Researcher: The target is a cyclic nucleotide-gated potassium channel from Granulosicoccus, possibly just one domain of it. The binder is a 94-residue minibinder.

Target sequence: MSIEDEYEILSRIELFESLESVQLKRLIFVSQRYQLQAGEYLFRQNDACNRVFAILQGECSVLVNTNHGEIALAVQGVGDLVGEMAAISGEPRNASIRANTACEVIGFEASDFISTVTNHPDTALMMMKILSERMAILRRQLDTLRNKQLNQ

Starting design: MPDRYTLSPEARARADELFDQIVEAVGAYPSIEDPVGALRAVIDLIREFNRILRSGDPEDVARYLEERFPSPLAAELLAEGMGLDEVLQVLARY

Predicted complex (target, then binder):
Amino acid sequence: MSIEDEYEILSRIELFESLESVQLKRLIFVSQRYQLQAGEYLFRQNDACNRVFAILQGECSVLVNTNHGEIALAVQGVGDLVGEMAAISGEPRNASIRANTACEVIGFEASDFISTVTNHPDTALMMMKILSERMAILRRQLDTLRNKQLNQ
Amino acid sequence: MPDRYTLSPEARARADELFDQIVEAVGAYPSIEDPVGALRAVIDLIREFNRILRSGDPEDVARYLEERFPSPLAAELLAEGMGLDEVLQVLARY
């Protein structure tokens, strides 16, 4: 995959839409690339969080341990960020990521990712937009089930 | 590591307050004048919410969440120690 192909994929990630091209290219320049076969883990639950990843090709599952064993909660594909929230919060990985197919993945040091989000106001605003949308989904679900208590 | 404790009524009330503050802070979008400062504040609120739930005994936390988060999946994930930040990302895909 060419550097231009990587830039095209990454520039379409919602969080990065507001970055100037030079800032995104700088992040790409300092990043590392990973190849996964189907069934390989990118990282495991409880690992220290030191990188944020983006999927360039292929598909991964988000897995968590529950009282019913390890379950798949979500699928992430091309253009998805992986592990960005744990990096921002500074907490250990709360989920595992396992390749469903052969994958190409780009990784950014957590410090470089955090600097990008917190030093560019338009990117911080985009992160607030994303969080607002996710909270609205959760709030609507709660309101539906606990309508009287949650609407008050 | 500190031992886990019963989730007290005071801790439950604080968790409720933090959740409402997070909802209000992110709901200010798009009218946010200081998005860097607002994002840092929201991250701090989420970290404190996660810290309170992680300090409690998992069964006490699960009982609290059954009333607050009637989504069984969200409640189970939070009770198992997943942060609110990660739960939001997972639920957005359902």

Where does it sit?

Modeller: Along a largely hydrophobic helical face of the target, including Leu125, Met128 and Met135, and across neighbouring strands around Leu73 and Asp80. Every structure and binding outcome here is predicted; none is measured.

Researcher: Each mutant is compared with the best so far, the working design, and edits are always to the binder. What does L39E do?

Modeller: Leu39, in helix 2, rests against target Ala124, Met127 and Met128. The edit is predicted to weaken binding sharply. No reliable pose emerges, probably because burying a charge among nonpolar side chains is costly.

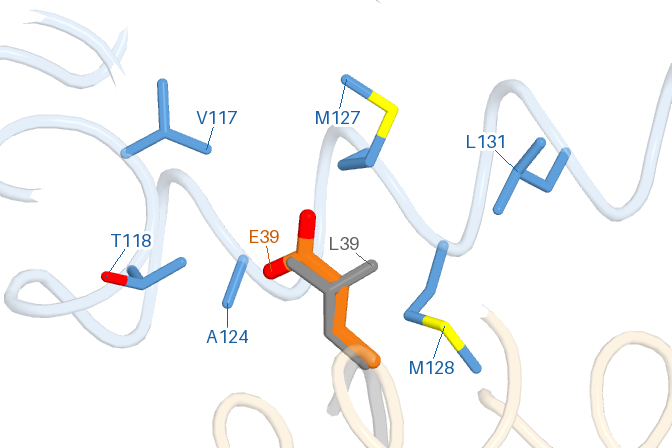
L39E beside target Ala124, Met127 and Met128, with the old side chain gray, the new one orange and target residues blue. Only one of the repeated predictions is pictured each time, with dashes for its possible hydrogen bonds; some don't hold up in repeat predictions, and the text doesn't count them.

Researcher: And P35F with E86R?

Modeller: Pro35, in helix 2, touches target Ala124 and Leu125. Glu86, in helix 5, hydrogen-bonds to the target's Ala86 backbone and touches its Asn94. Predicted affinity decreases greatly, and the model cannot place the binder confidently. Either the bulky ring or the charge reversal could be responsible.

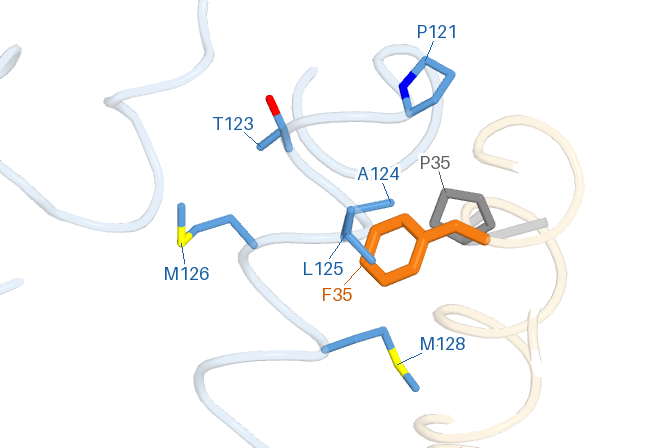
P35F laid onto the earlier design's pose, near target Pro121, Ala124 and Leu125.

Researcher: What about R47K with F69R?

Modeller: Arg47, in helix 2, hydrogen-bonds to the target's Ser89 backbone, while loop residue Phe69 lies against target Leu138 and Leu142. This mutant is far less likely to bind, by the model. Lys47 reaches Ser89 without the hydrogen bond, and Arg69 finds no stable partner. Both losses may matter.

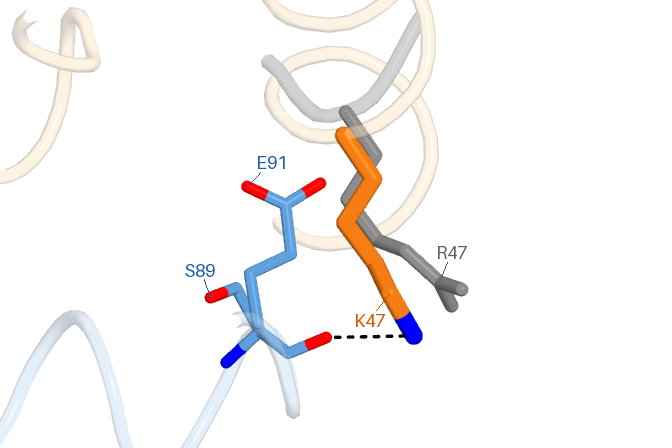
R47K with target Ser89 and Glu91.

Researcher: Suppose we take I32V.

Modeller: Ile32, in a loop, contacts target Leu125 and Met128. Predicted affinity is essentially unchanged. Valine only grazes Leu125, but binder Tyr29 picks up Met128, perhaps compensating. The working design stays.

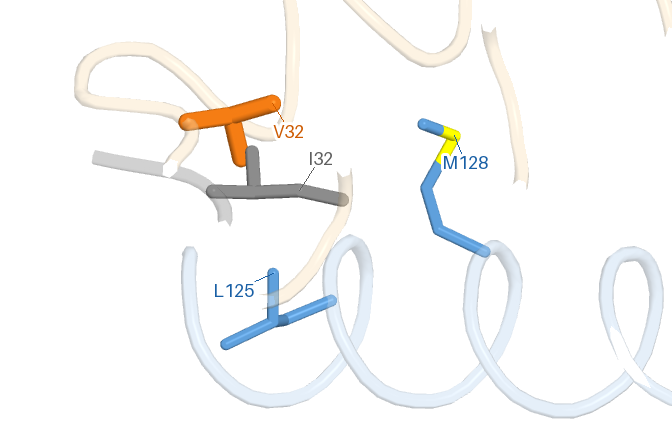
I32V with target Leu125 and Met128.

Researcher: And I32W?

Modeller: Replacing that same isoleucine against target Leu125 and Met128 is predicted to weaken binding. Tryptophan touches both, so the contacts offer little explanation. The spot may accept a smaller side chain more readily than a large ring.

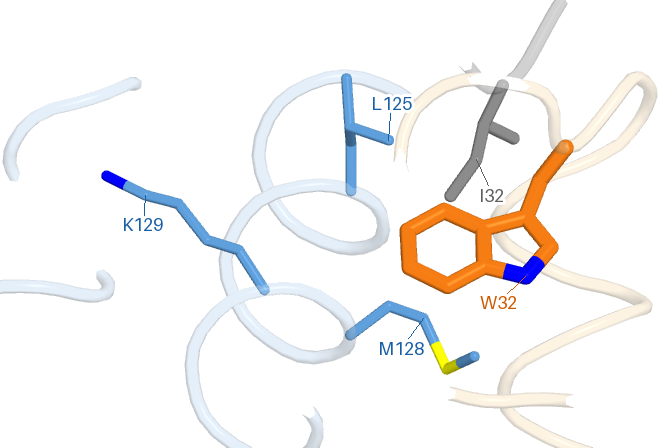
I32W with target Leu125, Met128 and Lys129.

Researcher: How about P70Y with R93Y?

Modeller: Loop residue Pro70 meets target Leu142 and Leu145, and Arg93, in helix 5, forms a salt bridge with target Asp80. Predicted affinity holds about level, so neither edit is kept. Tyr70 retains only Leu145. Tyr93 touches target Ala74 and hydrogen-bonds to Gln76, possibly offsetting the lost bridge.

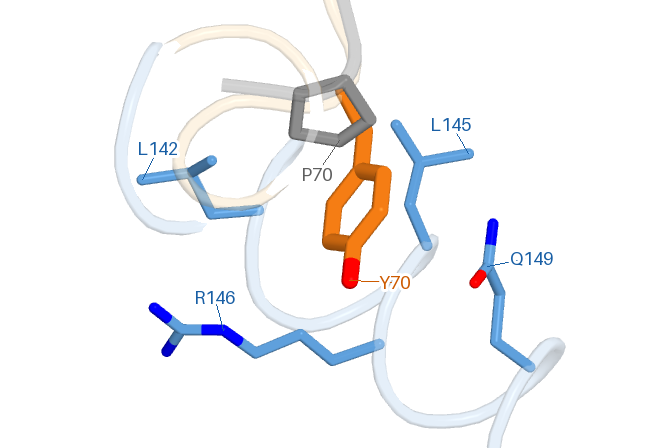
P70Y with target Leu142, Leu145, Arg146 and Gln149.

Researcher: P35L together with R93T?

Modeller: These replace the proline against target Ala124 and Leu125 and the arginine paired with target Asp80. Predicted affinity decreases steeply, and no dependable pose remains. Crowding by leucine and loss of the salt bridge are both plausible causes.

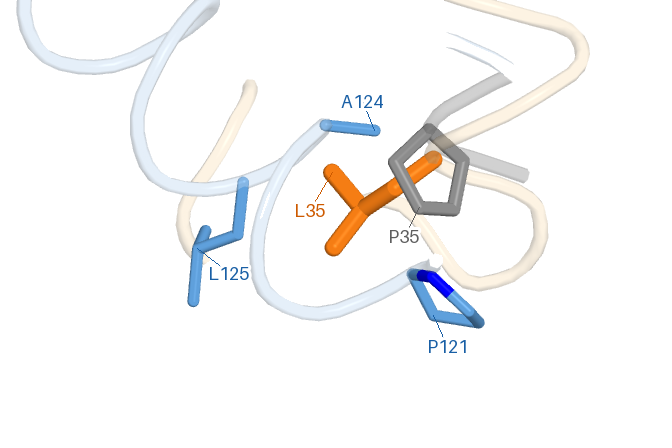
P35L with target Pro121, Ala124 and Leu125.

Researcher: What happens with E86D?

Modeller: Glu86 reaches the target's Ala86 backbone and Asn94. Shortening it makes little difference to predicted affinity, and it is not adopted. Asp86 hydrogen-bonds to Asn94 instead, apparently an even trade.

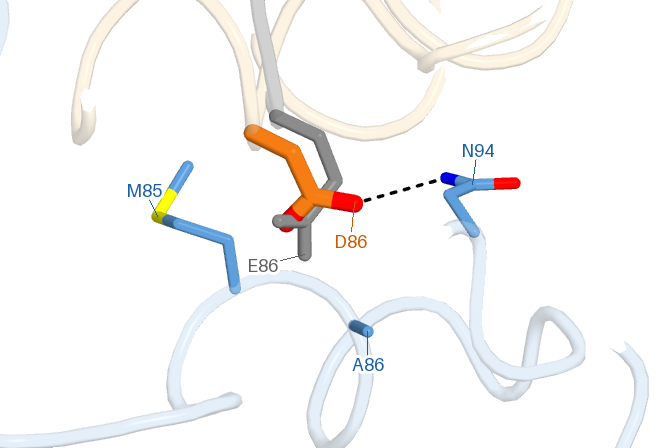
E86D with target Met85, Ala86 and Asn94.

Researcher: And V26I with P35M?

Modeller: Val26, in helix 1, sits against target Leu131, Ser132 and Met135, with a backbone hydrogen bond to Ser132. Pro35 touches target Ala124 and Leu125. The pair is predicted to weaken binding severely. Those partners remain and Met35 adds target Met128, but the hydrogen bond disappears. Each enlargement of Pro35 accompanies a large drop, suggesting tight space, though each comes with another edit.

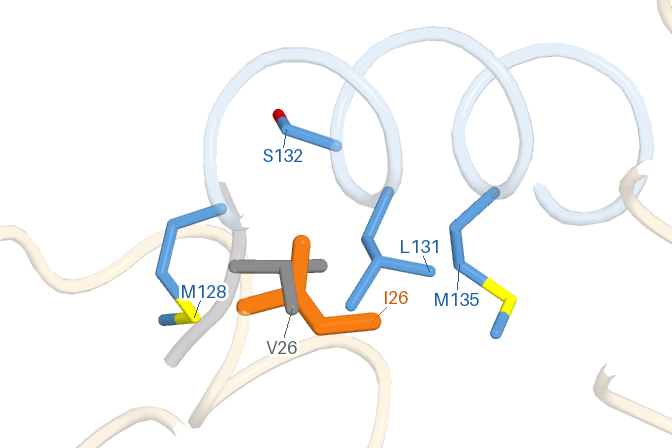
V26I with target Met128, Leu131, Ser132 and Met135.

Researcher: What of L39M with R93E?

Modeller: Leu39 lies against target Ala124, Met127 and Met128, and Arg93 pairs with target Asp80. The mutant is less likely to bind, by the model. Met39 loses Ala124, while Glu93 hydrogen-bonds to target Gln76 in place of the bridge. An acid near Asp80 may be unfavourable, but the two edits cannot be separated.

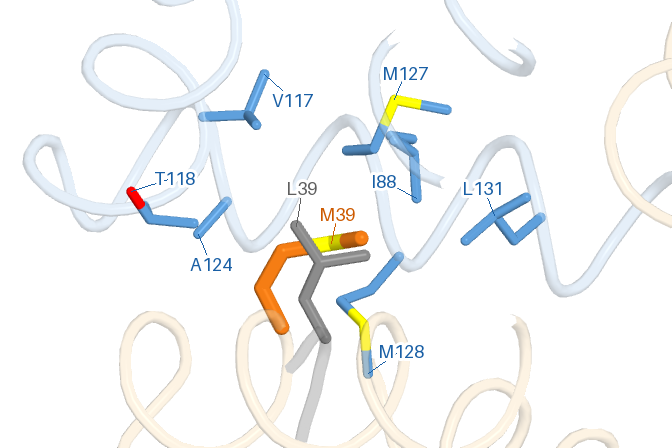
L39M with target Ala124, Met127, Met128 and Leu131.

Researcher: Does V36Y change anything?

Modeller: Val36, in helix 2, contacts target Thr118 and Pro121. Predicted affinity hardly moves, so valine stays. Tyrosine lies against target Val117 and Thr118, suggesting there is room for a ring but little to gain.

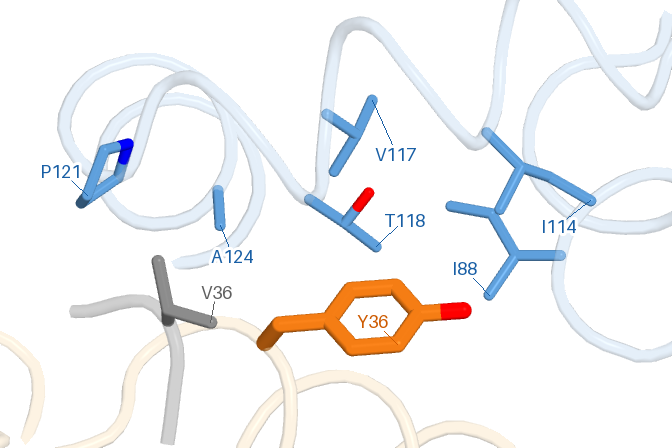
V36Y with target Val117, Thr118 and Pro121.

Researcher: How does E86D fare alongside L88R?

Modeller: Glu86 contacts target Ala86 and Asn94; Leu88, in helix 5, contacts target Arg134, Met135 and Leu138. The mutant is about as likely to bind, by the model, and is set aside. The pose shifts: Asp86 hydrogen-bonds to target Asn67 and His68, and Arg88 has no lasting contact. That rearrangement may mask the cost of losing leucine.

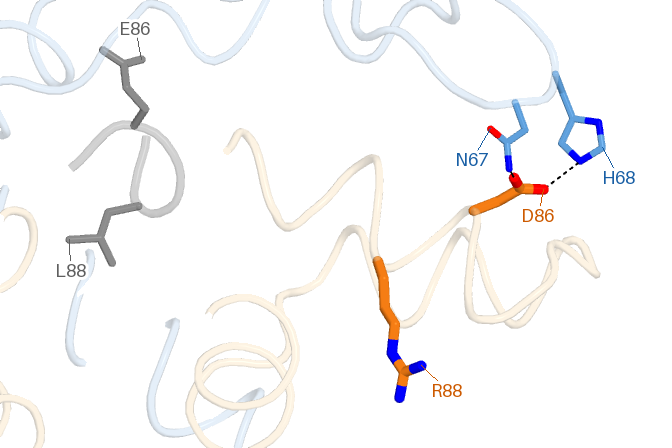
E86D and L88R, with the old binder laid onto the new pose, near target Asn67 and His68.

Researcher: And Y29Q with E86I?

Modeller: Loop residue Tyr29 rests on target Leu125 and Lys129, and Glu86 meets target Ala86 and Asn94. Predicted affinity stays similar, and the working design stands. Gln29 only brushes the target, and Ile86 keeps Asn94. New hydrogen bonds, from binder Glu80 to target Asn67 and binder Asp85 to target Asn94, may compensate.

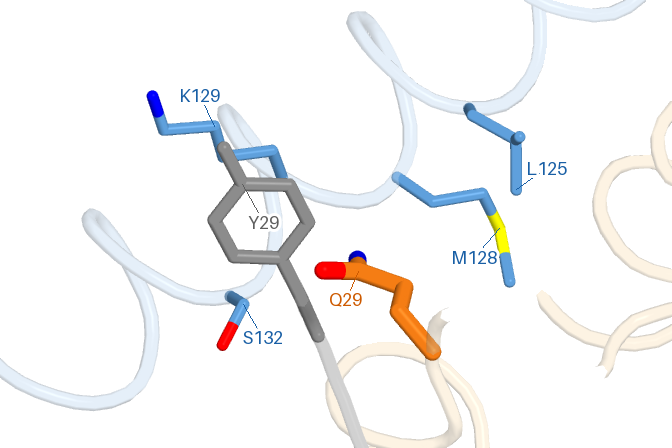
Y29Q with target Leu125, Met128, Lys129 and Ser132.

Researcher: What about V23W with V42Y?

Modeller: Val23, in helix 1, touches target Met135, and Val42, in helix 2, touches target Met128. Predicted affinity is much the same, so both valines remain. Trp23 spreads onto target Leu138, Arg139 and Leu142, while Tyr42 trades Met128 for Leu131. Broader contact alone does not seem sufficient.

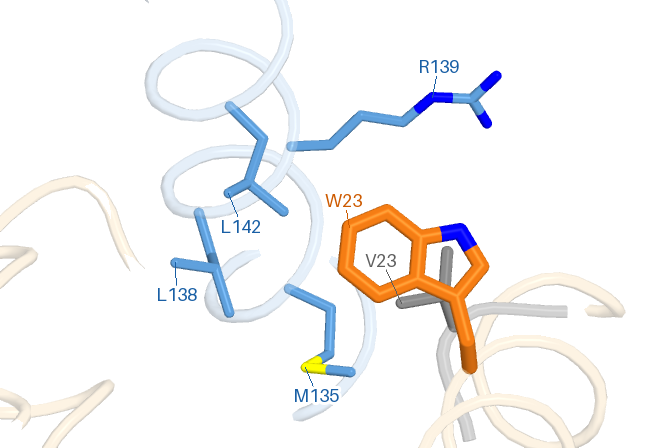
V23W with target Met135, Leu138, Arg139 and Leu142.

Researcher: And A25R with L77W?

Modeller: Ala25, in helix 1, skims target Met128, and Leu77, in helix 4, leans on target Leu73. The pair is predicted to strengthen binding and becomes the working design. Arg25 and Trp77 keep the same partners, so the contacts leave the gain unexplained. Tryptophan may cover Leu73 better, but neither edit is isolated.

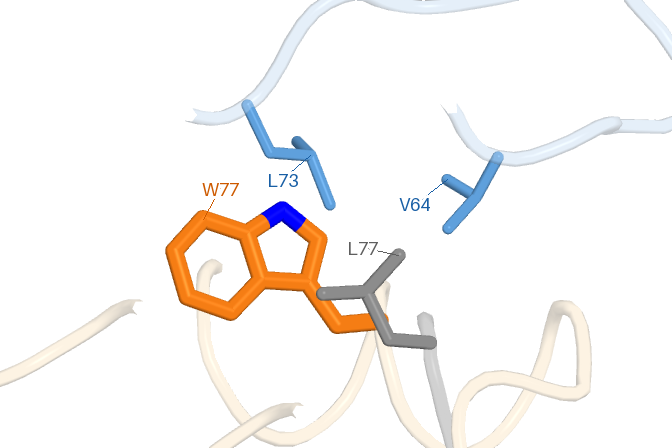
L77W with target Val64 and Leu73.

Researcher: On that background, what does Y29S do?

Modeller: Tyr29 covers target Leu125 and Lys129. Predicted affinity decreases. Serine makes no persistent contact, and binder Ile32 loses target Leu125 and Met128. Given the earlier glutamine mutant, this loop may need side-chain reach more than a ring specifically.

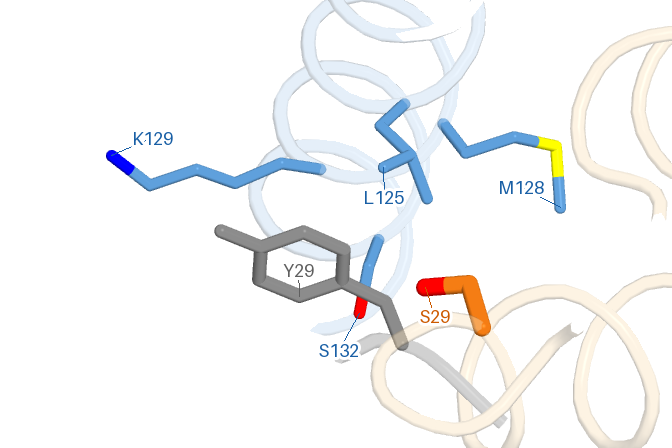
Y29S with target Leu125, Met128, Lys129 and Ser132.

Researcher: What about S71N?

Modeller: Ser71, in a loop, has only glancing contact with target Leu142 and Leu145. Predicted affinity increases, and the edit joins the working design. Asn71 lies against target Gln141 and hydrogen-bonds to it, probably because the longer amide can reach that polar partner. Binder Gln89 also gains a hydrogen bond to target Arg134.

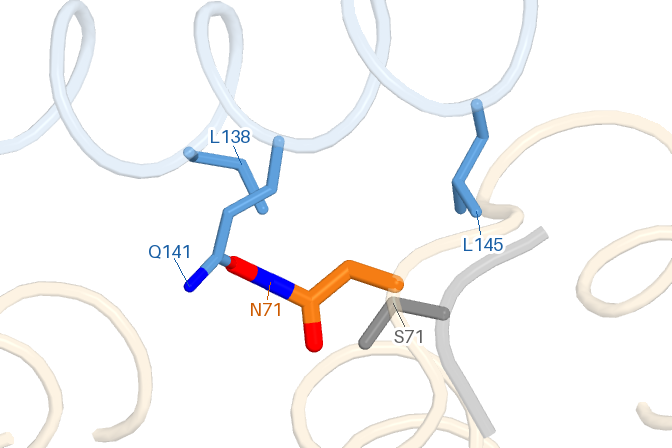
S71N, with the old binder laid onto the new pose, near target Leu138, Gln141 and Leu145.

Researcher: And R93I?

Modeller: Arg93 still forms its salt bridge with target Asp80. This mutant is less likely to bind, by the model. Isoleucine merely grazes target Ala74, and binder Trp77 loses a hydrogen bond the working design makes to the target's Leu73 backbone. The likely cost is losing the bridge without a polar substitute such as Tyr93 offered.

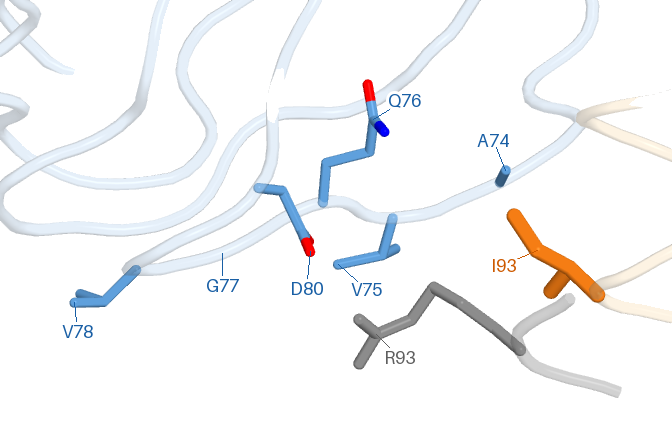
R93I with target Ala74, Gln76 and Asp80.

Researcher: Which design comes out best overall?

Modeller: The one carrying A25R, L77W and S71N. Its predicted affinity is far above the starting design's, and its interface is confidently modelled.

Final design: MPDRYTLSPEARARADELFDQIVERVGAYPSIEDPVGALRAVIDLIREFNRILRSGDPEDVARYLEERFPNPLAAEWLAEGMGLDEVLQVLARY

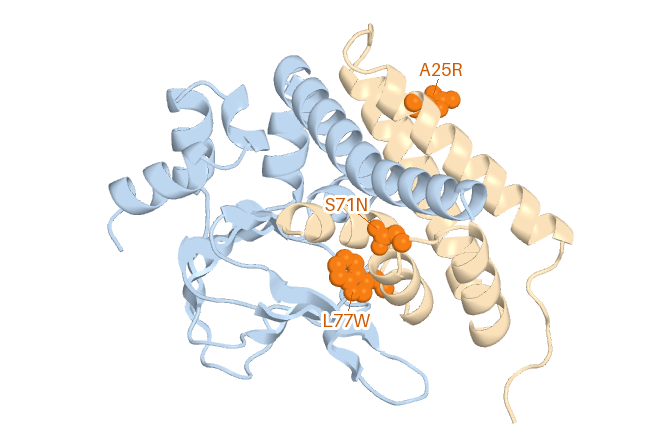
The final complex, with the target pale blue, the binder pale orange and side chains that differ from the start as orange spheres.

Researcher: So what does this target want from a binder?

Modeller: The predictions favour nonpolar side chains along its helical face: binder Leu39 against target Ala124, Met127 and Met128, with compact Pro35 and modest-sized Ile32 nearby. Binder Phe19, Val23 and Val26 cover target Met135, and Phe69 and Pro70 continue along the same helix. On the strands, they favour binder Trp77 over target Leu73, in combination with Arg25.

Around that core they favour matched polar partners: binder Asn71 for target Gln141, and binder Arg93 for target Asp80. Binder positions 36 and 86 appear more forgiving. The predictions argue against an acid at 39, tryptophan at 32, serine at 29 and isoleucine at 93. Less certainly, since the evidence comes from paired edits, they disfavour enlarging Pro35 or exchanging Phe69 for a charged residue.